# Fitting a minibinder to a CdiA nuclease domain

The starting design is a 65-residue minibinder with two helices joined by a loop and a short strand. Its target is an Actinomycetes protein containing a tRNA nuclease CdiA C-terminal domain.

Target sequence: MIGEGFSASERAAAETLAGQGRNVVLRAADPAAGRTSDLLLDGIAYDVYSPTTGNVARIVSAIAAKGSQVRGGGVVLDLSKSPLTTADVGNLLARVRGVTDQISDIIILGG

Starting binder: SRRKEKRKKQIEKEFASFVNYNLKKSAGPGSASRATLDAIAKAHNVHMKRLERIEEEEEKEEEQQ

Modelled complex:
Amino acid sequence: MIGEGFSASERAAAETLAGQGRNVVLRAADPAAGRTSDLLLDGIAYDVYSPTTGNVARIVSAIAAKGSQVRGGGVVLDLSKSPLTTADVGNLLARVRGVTDQISDIIILGG
Amino acid sequence: SRRKEKRKKQIEKEFASFVNYNLKKSAGPGSASRATLDAIAKAHNVHMKRLERIEEEEEKEEEQQ
Repeated sequence: MIGEGFSASERAAAETLAGQGRNVVLRAADPAAGRTSDLLLDGIAYDVYSPTTGNVARIVSAIAAKGSQVRGGGVVLDLSKSPLTTADVGNLLARVRGVTDQISDIIILGG
Repeated sequence: SRRKEKRKKQIEKEFASFVNYNLKKSAGPGSASRATLDAIAKAHNVHMKRLERIEEEEEKEEEQQ
């Protein structure tokens, strides 16, 4: 099944953000518009990314690639399944800013 | 050396605290807006220079042996 349901990562992110009091809507894929599923946070589109790797460079590259696709949108980065810790978050965010200016917001979950 | 590692751990803790503070004060918990990302990138530059200085100090101490 492709593009019709929501991933476990999207559901977990939505539950966490809603628990924080945010206005969260999981938006189903729209094949007629060519869109995959995503998350609306206060009306702004975010891609959910839940890496399992501890390789910061790979994570930074993946986030930068999303920025080129969603100009002005955001990324929800769920680090709960990554071996990265909160000590790594600053380095990760600095590197993202160093490689792209296309992402308006990054929301960090887990870590 | 053990002293060098202790200084590095403290510097890492300080940077992590700065990052957490900025993420906490942003529009939502854990959010890094454009302005927050800029602040973190600038602080990261300072952080890396602090670590570099520790390495340079140890190299100078070893050369003075």

The binder's strand pairs with the target around D105 and I106, while both its helices rest against the target helix carrying G90, L93 and R97. Every structure and outcome here is computed, with no experimental confirmation.

Edits are always to the binder. Each mutant is built on and compared with the baseline, the best design so far, and its edits are kept only if it becomes the new baseline.

## The loop and the second helix

What verdict would you give K13→R, G28→F, L37→M and E58→N?

Result: Favourable; predicted binding goes up, and this becomes the baseline. In the loop, F28 lies against target R22, which glycine only grazed, plausibly offering the arginine a flat aromatic surface. M37 keeps leucine's contacts with target R97 and I106, while binder A32 picks up target L93. Positions 13 and 58 stay off the interface. F28 is a tempting explanation, but no edit is isolated.

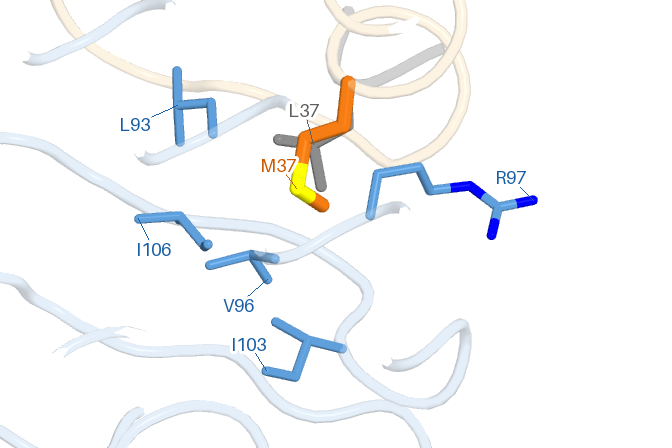
L37→M near target L93, R97 and I106, with the old side chain gray, the new one orange and target residues blue. The close-ups each come from a single predicted structure, whose polar contacts are dashed; the text follows the consensus of the predictions, so the two can differ.

Is the interaction likely to be reinforced by G30→S and R34→L?

Result: No, likely left as is. S30 keeps the backbone hydrogen bond to target I108 and adds some packing. L34 gives up arginine's bonds to the target backbone at D101 and I103, but leans on target R97 and still bonds to S104. Gains and losses may cancel.

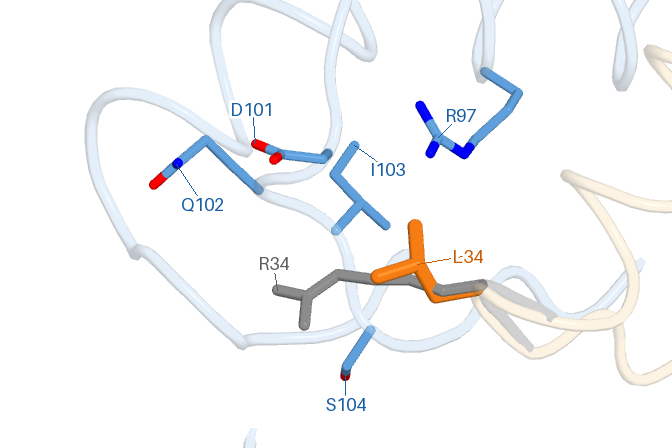
R34→L beside target R97, D101 and S104.

Is binding diminished in the H44→N, H47→Y mutant?

Result: No; it is predicted to be greatly enhanced, giving a new baseline. The smaller N44 retains histidine's hydrogen bond to target N91, and Y47 brushes target A87. The broader change is in the first helix, where E12 and F15 now meet target A87 and A16 meets target T86. The pair may let both helices seat better, although binder A41 loses target R97.

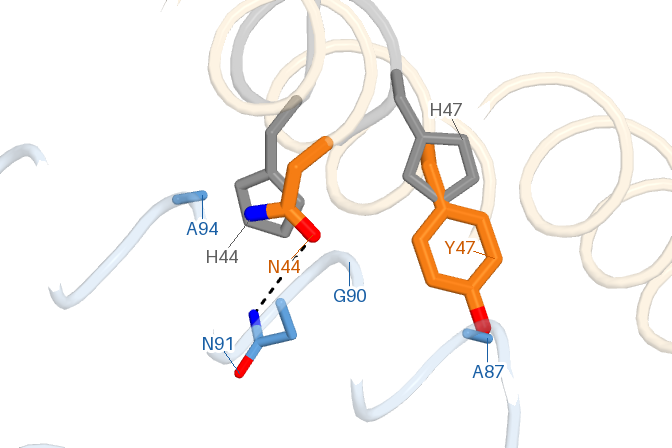
H44→N and H47→Y near target A87, N91 and A94.

## The first helix and the strand

How's binding affected by E12→Y, P29→A, M37→E and N44→Y?

Result: Very negatively in the prediction, which cannot place the binder reliably. E37 puts a charge where methionine covered target L93 and I106, and Y44 brings a large ring to the site beside target N91. Either could hurt, as could the other edits.

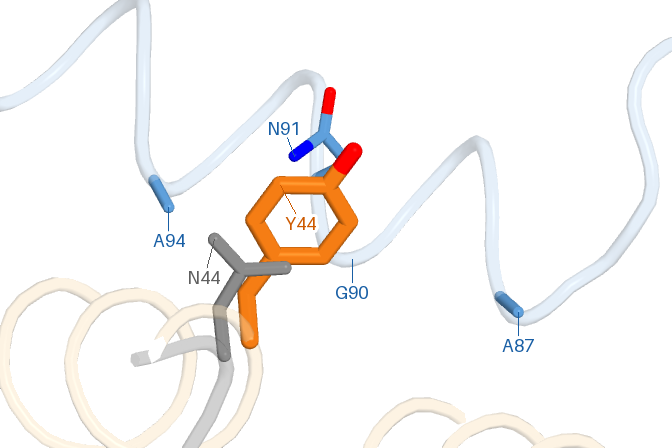
N44→Y overlaid on the baseline pose, near target G90, N91 and A94.

What verdict would you give E12→F and A16→S?

Result: Strongly unfavourable; predicted binding drops and no dependable pose emerges. These first-helix residues sat against target A87 and T86. A bulky ring may not fit there, and serine is more polar and less helix-friendly than alanine.

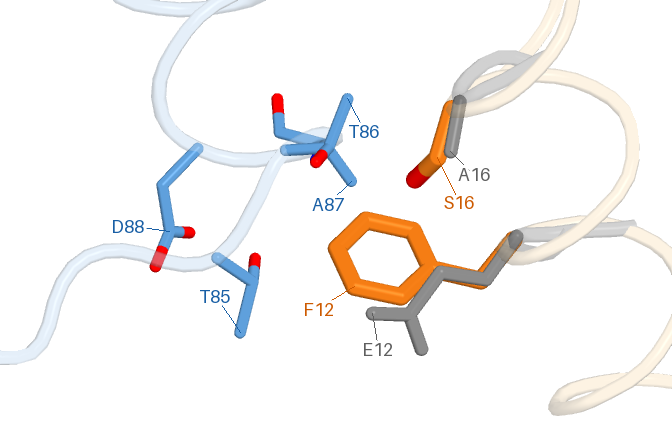
E12→F and A16→S overlaid on the baseline pose, by target T86 and A87.

Is the interaction likely to be reinforced by L23→M and A32→N?

Result: No, likely badly undermined. Yet M23 reaches target V89, and N32 keeps the strand pairing while adding a hydrogen bond to the backbone of target I106. The contacts don't explain the loss, though tucking a polar amide beside target L93 may be costly.

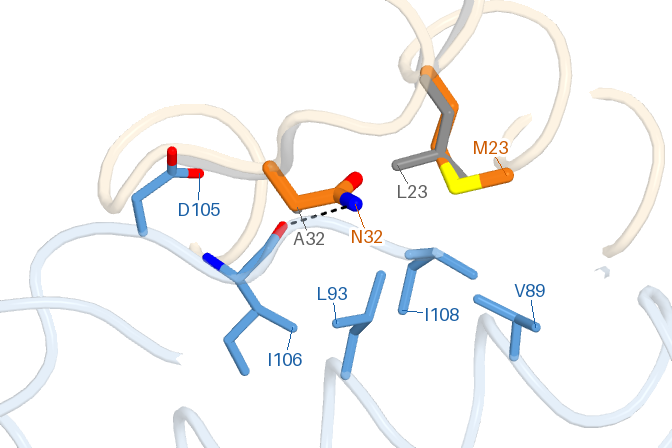
A32→N and L23→M near target V89, L93 and I106.

Is binding diminished in the I11→A, N20→S, T36→V, V46→K mutant?

Result: No; predicted binding is enhanced, and all four edits enter the baseline. S20 skims target T86 just as asparagine did, and the other positions have no lasting hold on the target. The contacts leave this gain unexplained.

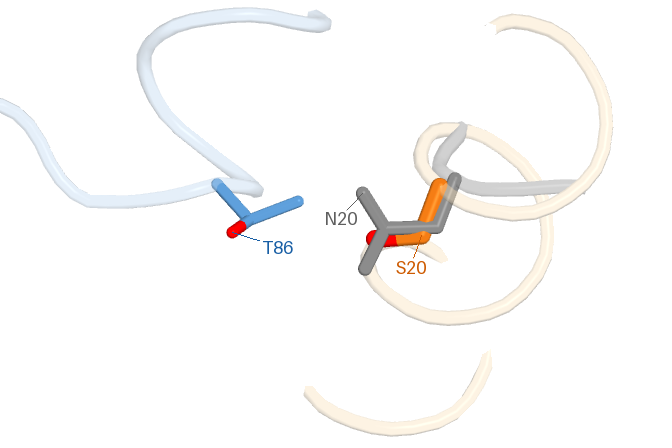
N20→S next to target T86.

How's binding affected by E12→S, S33→W, R34→V and I40→L?

Result: Very negatively, with no convincing complex predicted. The edits shorten the side chain by target A87, add bulk to the strand, remove arginine's bond to the target D101 backbone, and reshape the residue covering target G90 and L93. The blame can't be assigned.

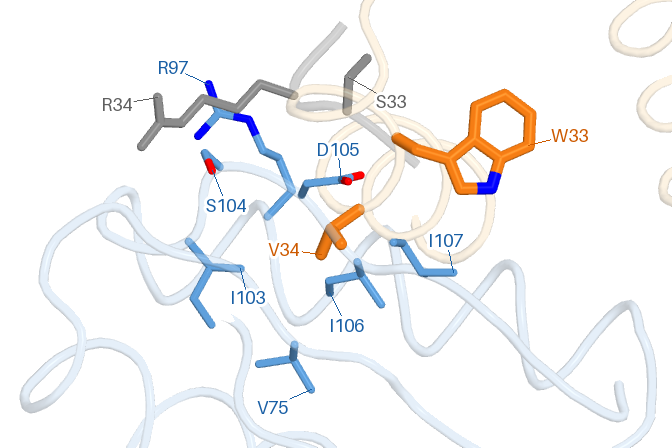
R34→V and S33→W overlaid on the baseline pose, near target R97, S104 and D105.

## Along the target's helix

What verdict would you give E12→D, P29→L, M37→Y and N44→K?

Result: Strongly unfavourable; predicted binding falls and the placement is uncertain. Rigid tyrosine may fit poorly where flexible methionine lay among target L93, R97 and I106. Lysine also replaces the compact amide that bonded to target N91, and the other edits may contribute.

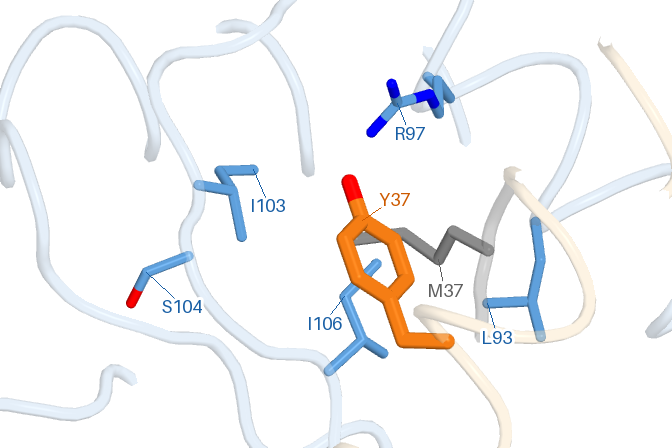
M37→Y among target L93, R97 and I106.

Is the interaction likely to be reinforced by M48→Q and K49→A?

Result: No, likely left as is. Position 48 only skirts target N91 with either side chain, and 49 stays clear. Binder N44 loses its hydrogen bond to target N91, suggesting that this bond is not essential by itself.

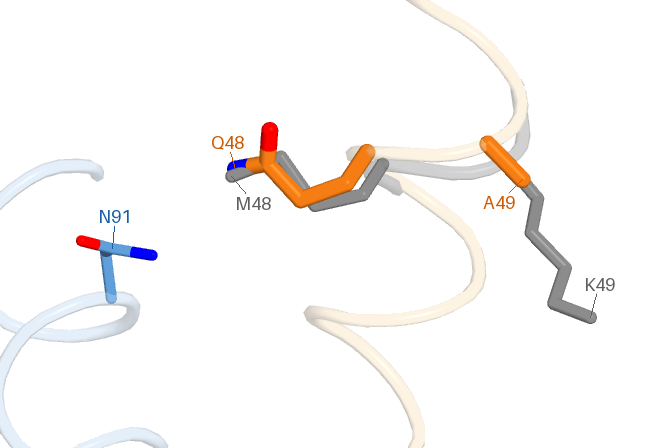
M48→Q and K49→A near target N91.

Is binding diminished in the F15→M, F28→Y, P29→S, R34→L mutant?

Result: Yes, sharply diminished in the prediction. M15 still meets target A87 and G90, and Y28 still meets target R22. However, L34 lacks arginine's backbone bonds, binder E12 and V19 slip off the target, and N44 loses its hydrogen bond. Since R34→L was tolerated in an earlier pair, a loosened first helix is a plausible cause.

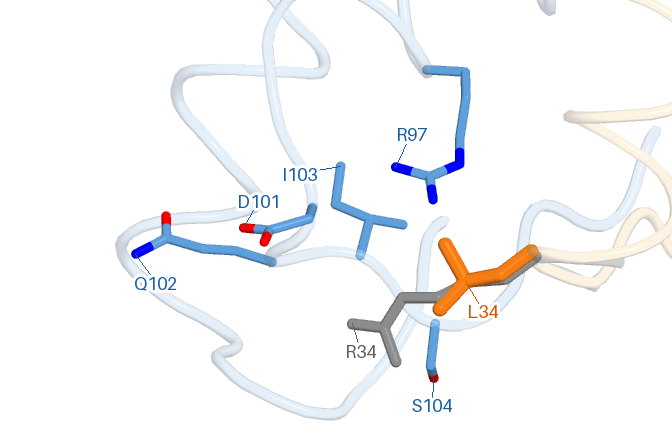
R34→L near target R97, D101 and S104.

## Around the loop and strand edge

How's binding affected by E12→D, S20→T, F28→Y and A32→P?

Result: Very negatively; the prediction finds no trustworthy arrangement. A32 used its backbone to pair with target I106, and proline has no backbone NH to donate. That makes it a natural suspect, although E12 is also changed, as in several other failed mutants.

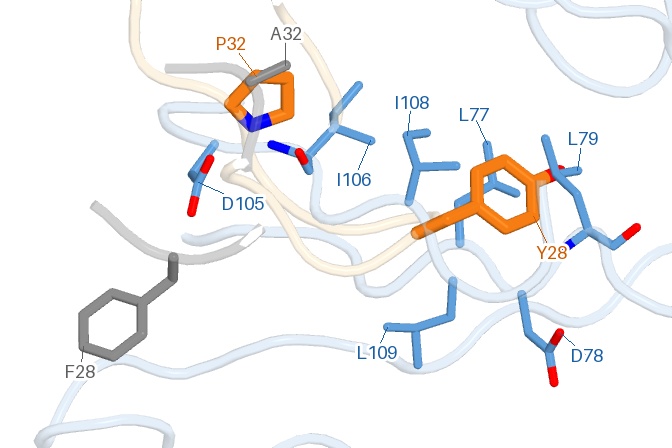
A32→P and F28→Y overlaid on the baseline pose, with target D105, I106 and I108.

What verdict would you give L23→F, F28→H, R34→Y and M48→L?

Result: Unfavourable; predicted binding goes down, and the binder docks differently. F23 settles among target L93, V96, R97 and I106, but H28 and Y34 leave the target, and L48 ends up near target T86. The new hydrophobic packing apparently fails to repay what is lost.

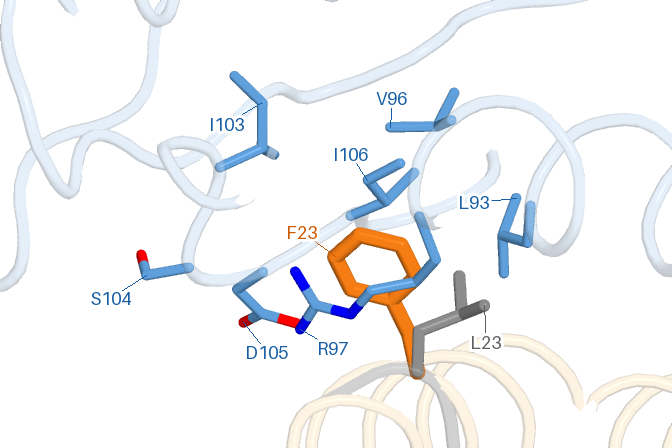
L23→F among target L93, V96, R97 and I106, with the old binder overlaid on the new pose.

Is the interaction likely to be reinforced by V19→F, S20→N, G30→E and R34→K?

Result: No, likely badly undermined, with the binding mode unresolved. V19 fitted against target T86 and G90, where phenylalanine may be too large. N20 merely restores an earlier residue, but losing glycine's flexibility at 30 or arginine's bonding at 34 could also matter.

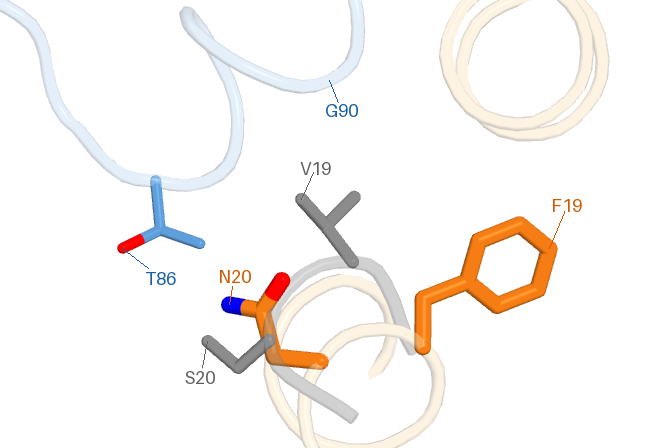
V19→F and S20→N overlaid on the baseline pose, by target T86 and G90.

Is binding diminished in the L23→M, P29→I, G30→Y, A32→M mutant?

Result: Yes, predicted to be greatly diminished, with no reliable docking. G30 and A32 bonded to the target backbone at I108 and I106. Enlarging both while removing the neighbouring proline may distort the turn and crowd that pairing.

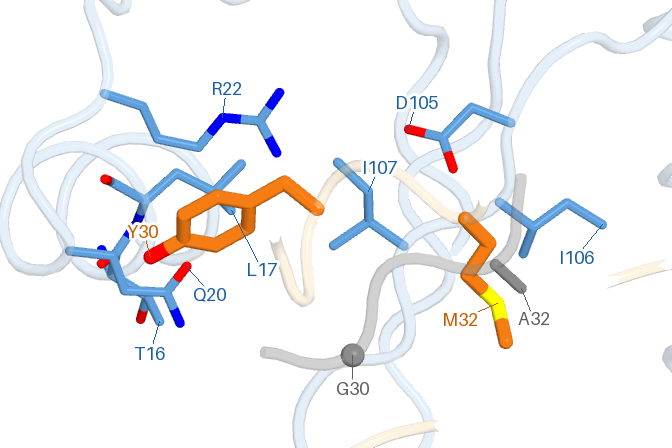
G30→Y and A32→M overlaid on the baseline pose, near target Q20, D105 and I106.

How's binding affected by N22→Q, F28→Y, E56→R and E62→G?

Result: It isn't, really, according to the prediction. Y28 rests on target R22 as phenylalanine did, and the other positions are off the interface. This suggests that F28→Y was not what sank the earlier mutants containing it.

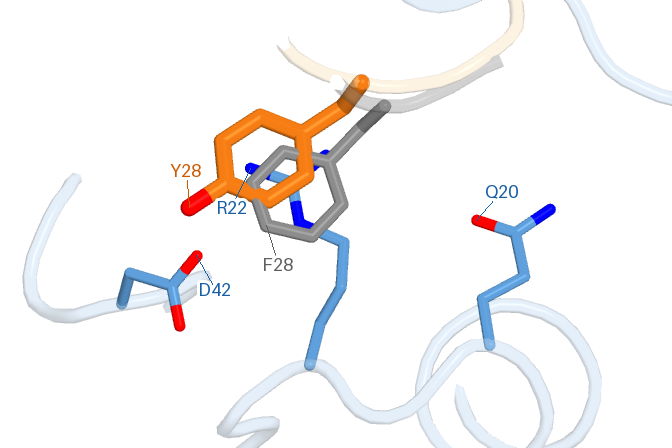
F28→Y near target Q20, R22 and D42.

What verdict would you give K4→A and N45→A?

Result: Neutral; predicted binding is flat. Neither helical position engages the target before or after, so trimming them removes nothing from the interface.

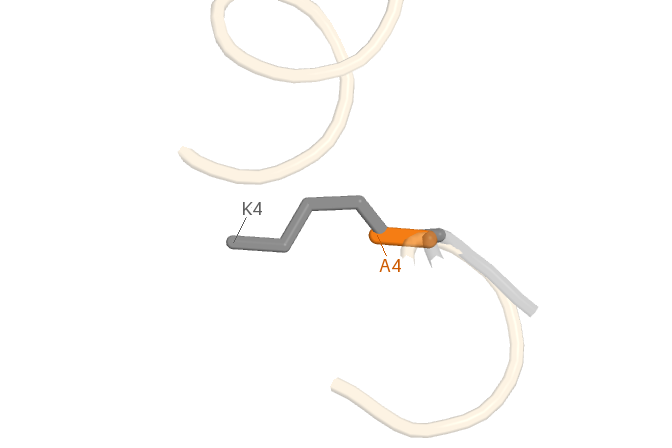
K4→A, with no target residue close enough to draw.

Is the interaction likely to be reinforced by F28→Q and G30→F?

Result: No, likely undermined. Q28 leaves target R22 and only grazes target Q20. F30 preserves the backbone bond to target I108, and binder P29 gains contact with target L17 and I107. The loss fits a preference for phenylalanine or tyrosine at 28, though F30 may share the blame.

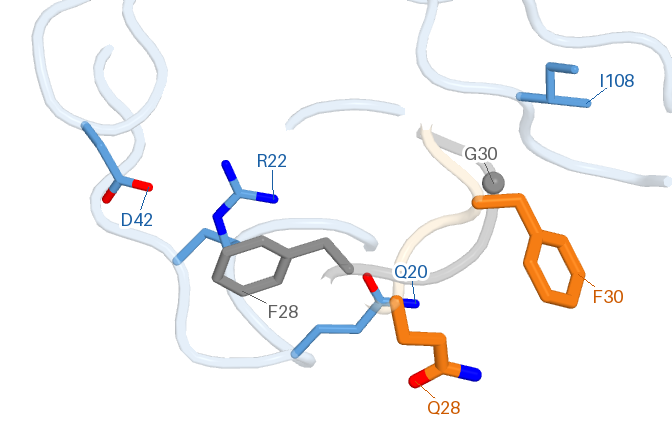
G30→F and F28→Q near target Q20, R22 and I108.

Is binding diminished in the V19→N, P29→H, D38→Y, M48→T mutant?

Result: Yes, heavily diminished in the prediction, and no pose is credible. N19 puts a polar group where valine covered target T86 and G90, while Y38 cannot form aspartate's salt bridge with target R97. Both are reasonable suspects, but neither is tested alone.

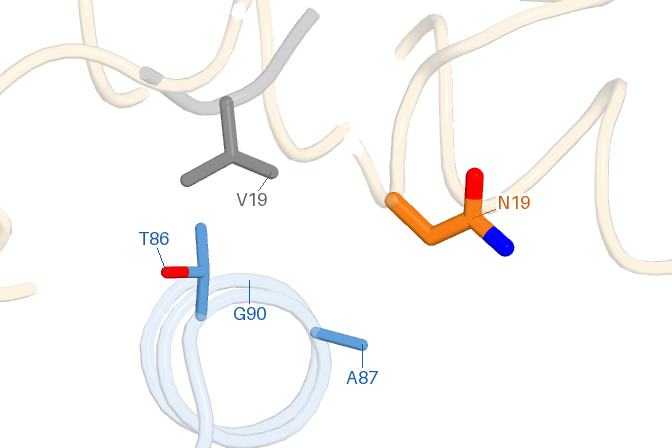
V19→N overlaid on the baseline pose, by target T86, A87 and G90.

## What this target wants

The best design carries I11→A, K13→R, N20→S, G28→F, T36→V, L37→M, H44→N, V46→K, H47→Y and E58→N. Its predicted binding is far better than the start's, and its interface is modelled with confidence.

Final binder: SRRKEKRKKQAEREFASFVSYNLKKSAFPGSASRAVMDAIAKANNKYMKRLERIEEENEKEEEQQ

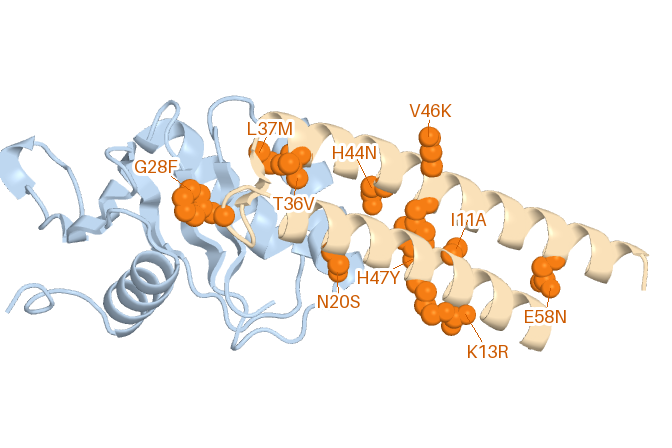
The whole final complex, with the target pale blue, the binder pale orange and side chains that differ from the start as orange spheres.

The predictions favour an intact backbone pairing, with binder G30, A32 and R34 meeting target I108, I106 and S104, and binder S31 bonding to target D105. Small residues suit this stretch: alanine at 32, and glycine or perhaps serine at 30. Just before it, phenylalanine or tyrosine at 28 covers target R22.

Along the target's helix, they favour close, mostly nonpolar packing. Binder E12, F15, A16 and V19 cover target T86, A87 and G90, while binder M37, I40 and A41 cover target L93 and A94. Binder D38 supplies a negative charge for target R97. N44 beside target N91, together with Y47, brings the largest predicted gain.

The changes to avoid are less certain, because they came in groups. Every mutant that replaces E12, V19, P29 or A32 fares much worse in the predictions, as do those with glutamate or tyrosine at 37 and tyrosine or lysine at 44. Outlying positions such as 4, 45, 49, 56 and 62 appear to leave more freedom.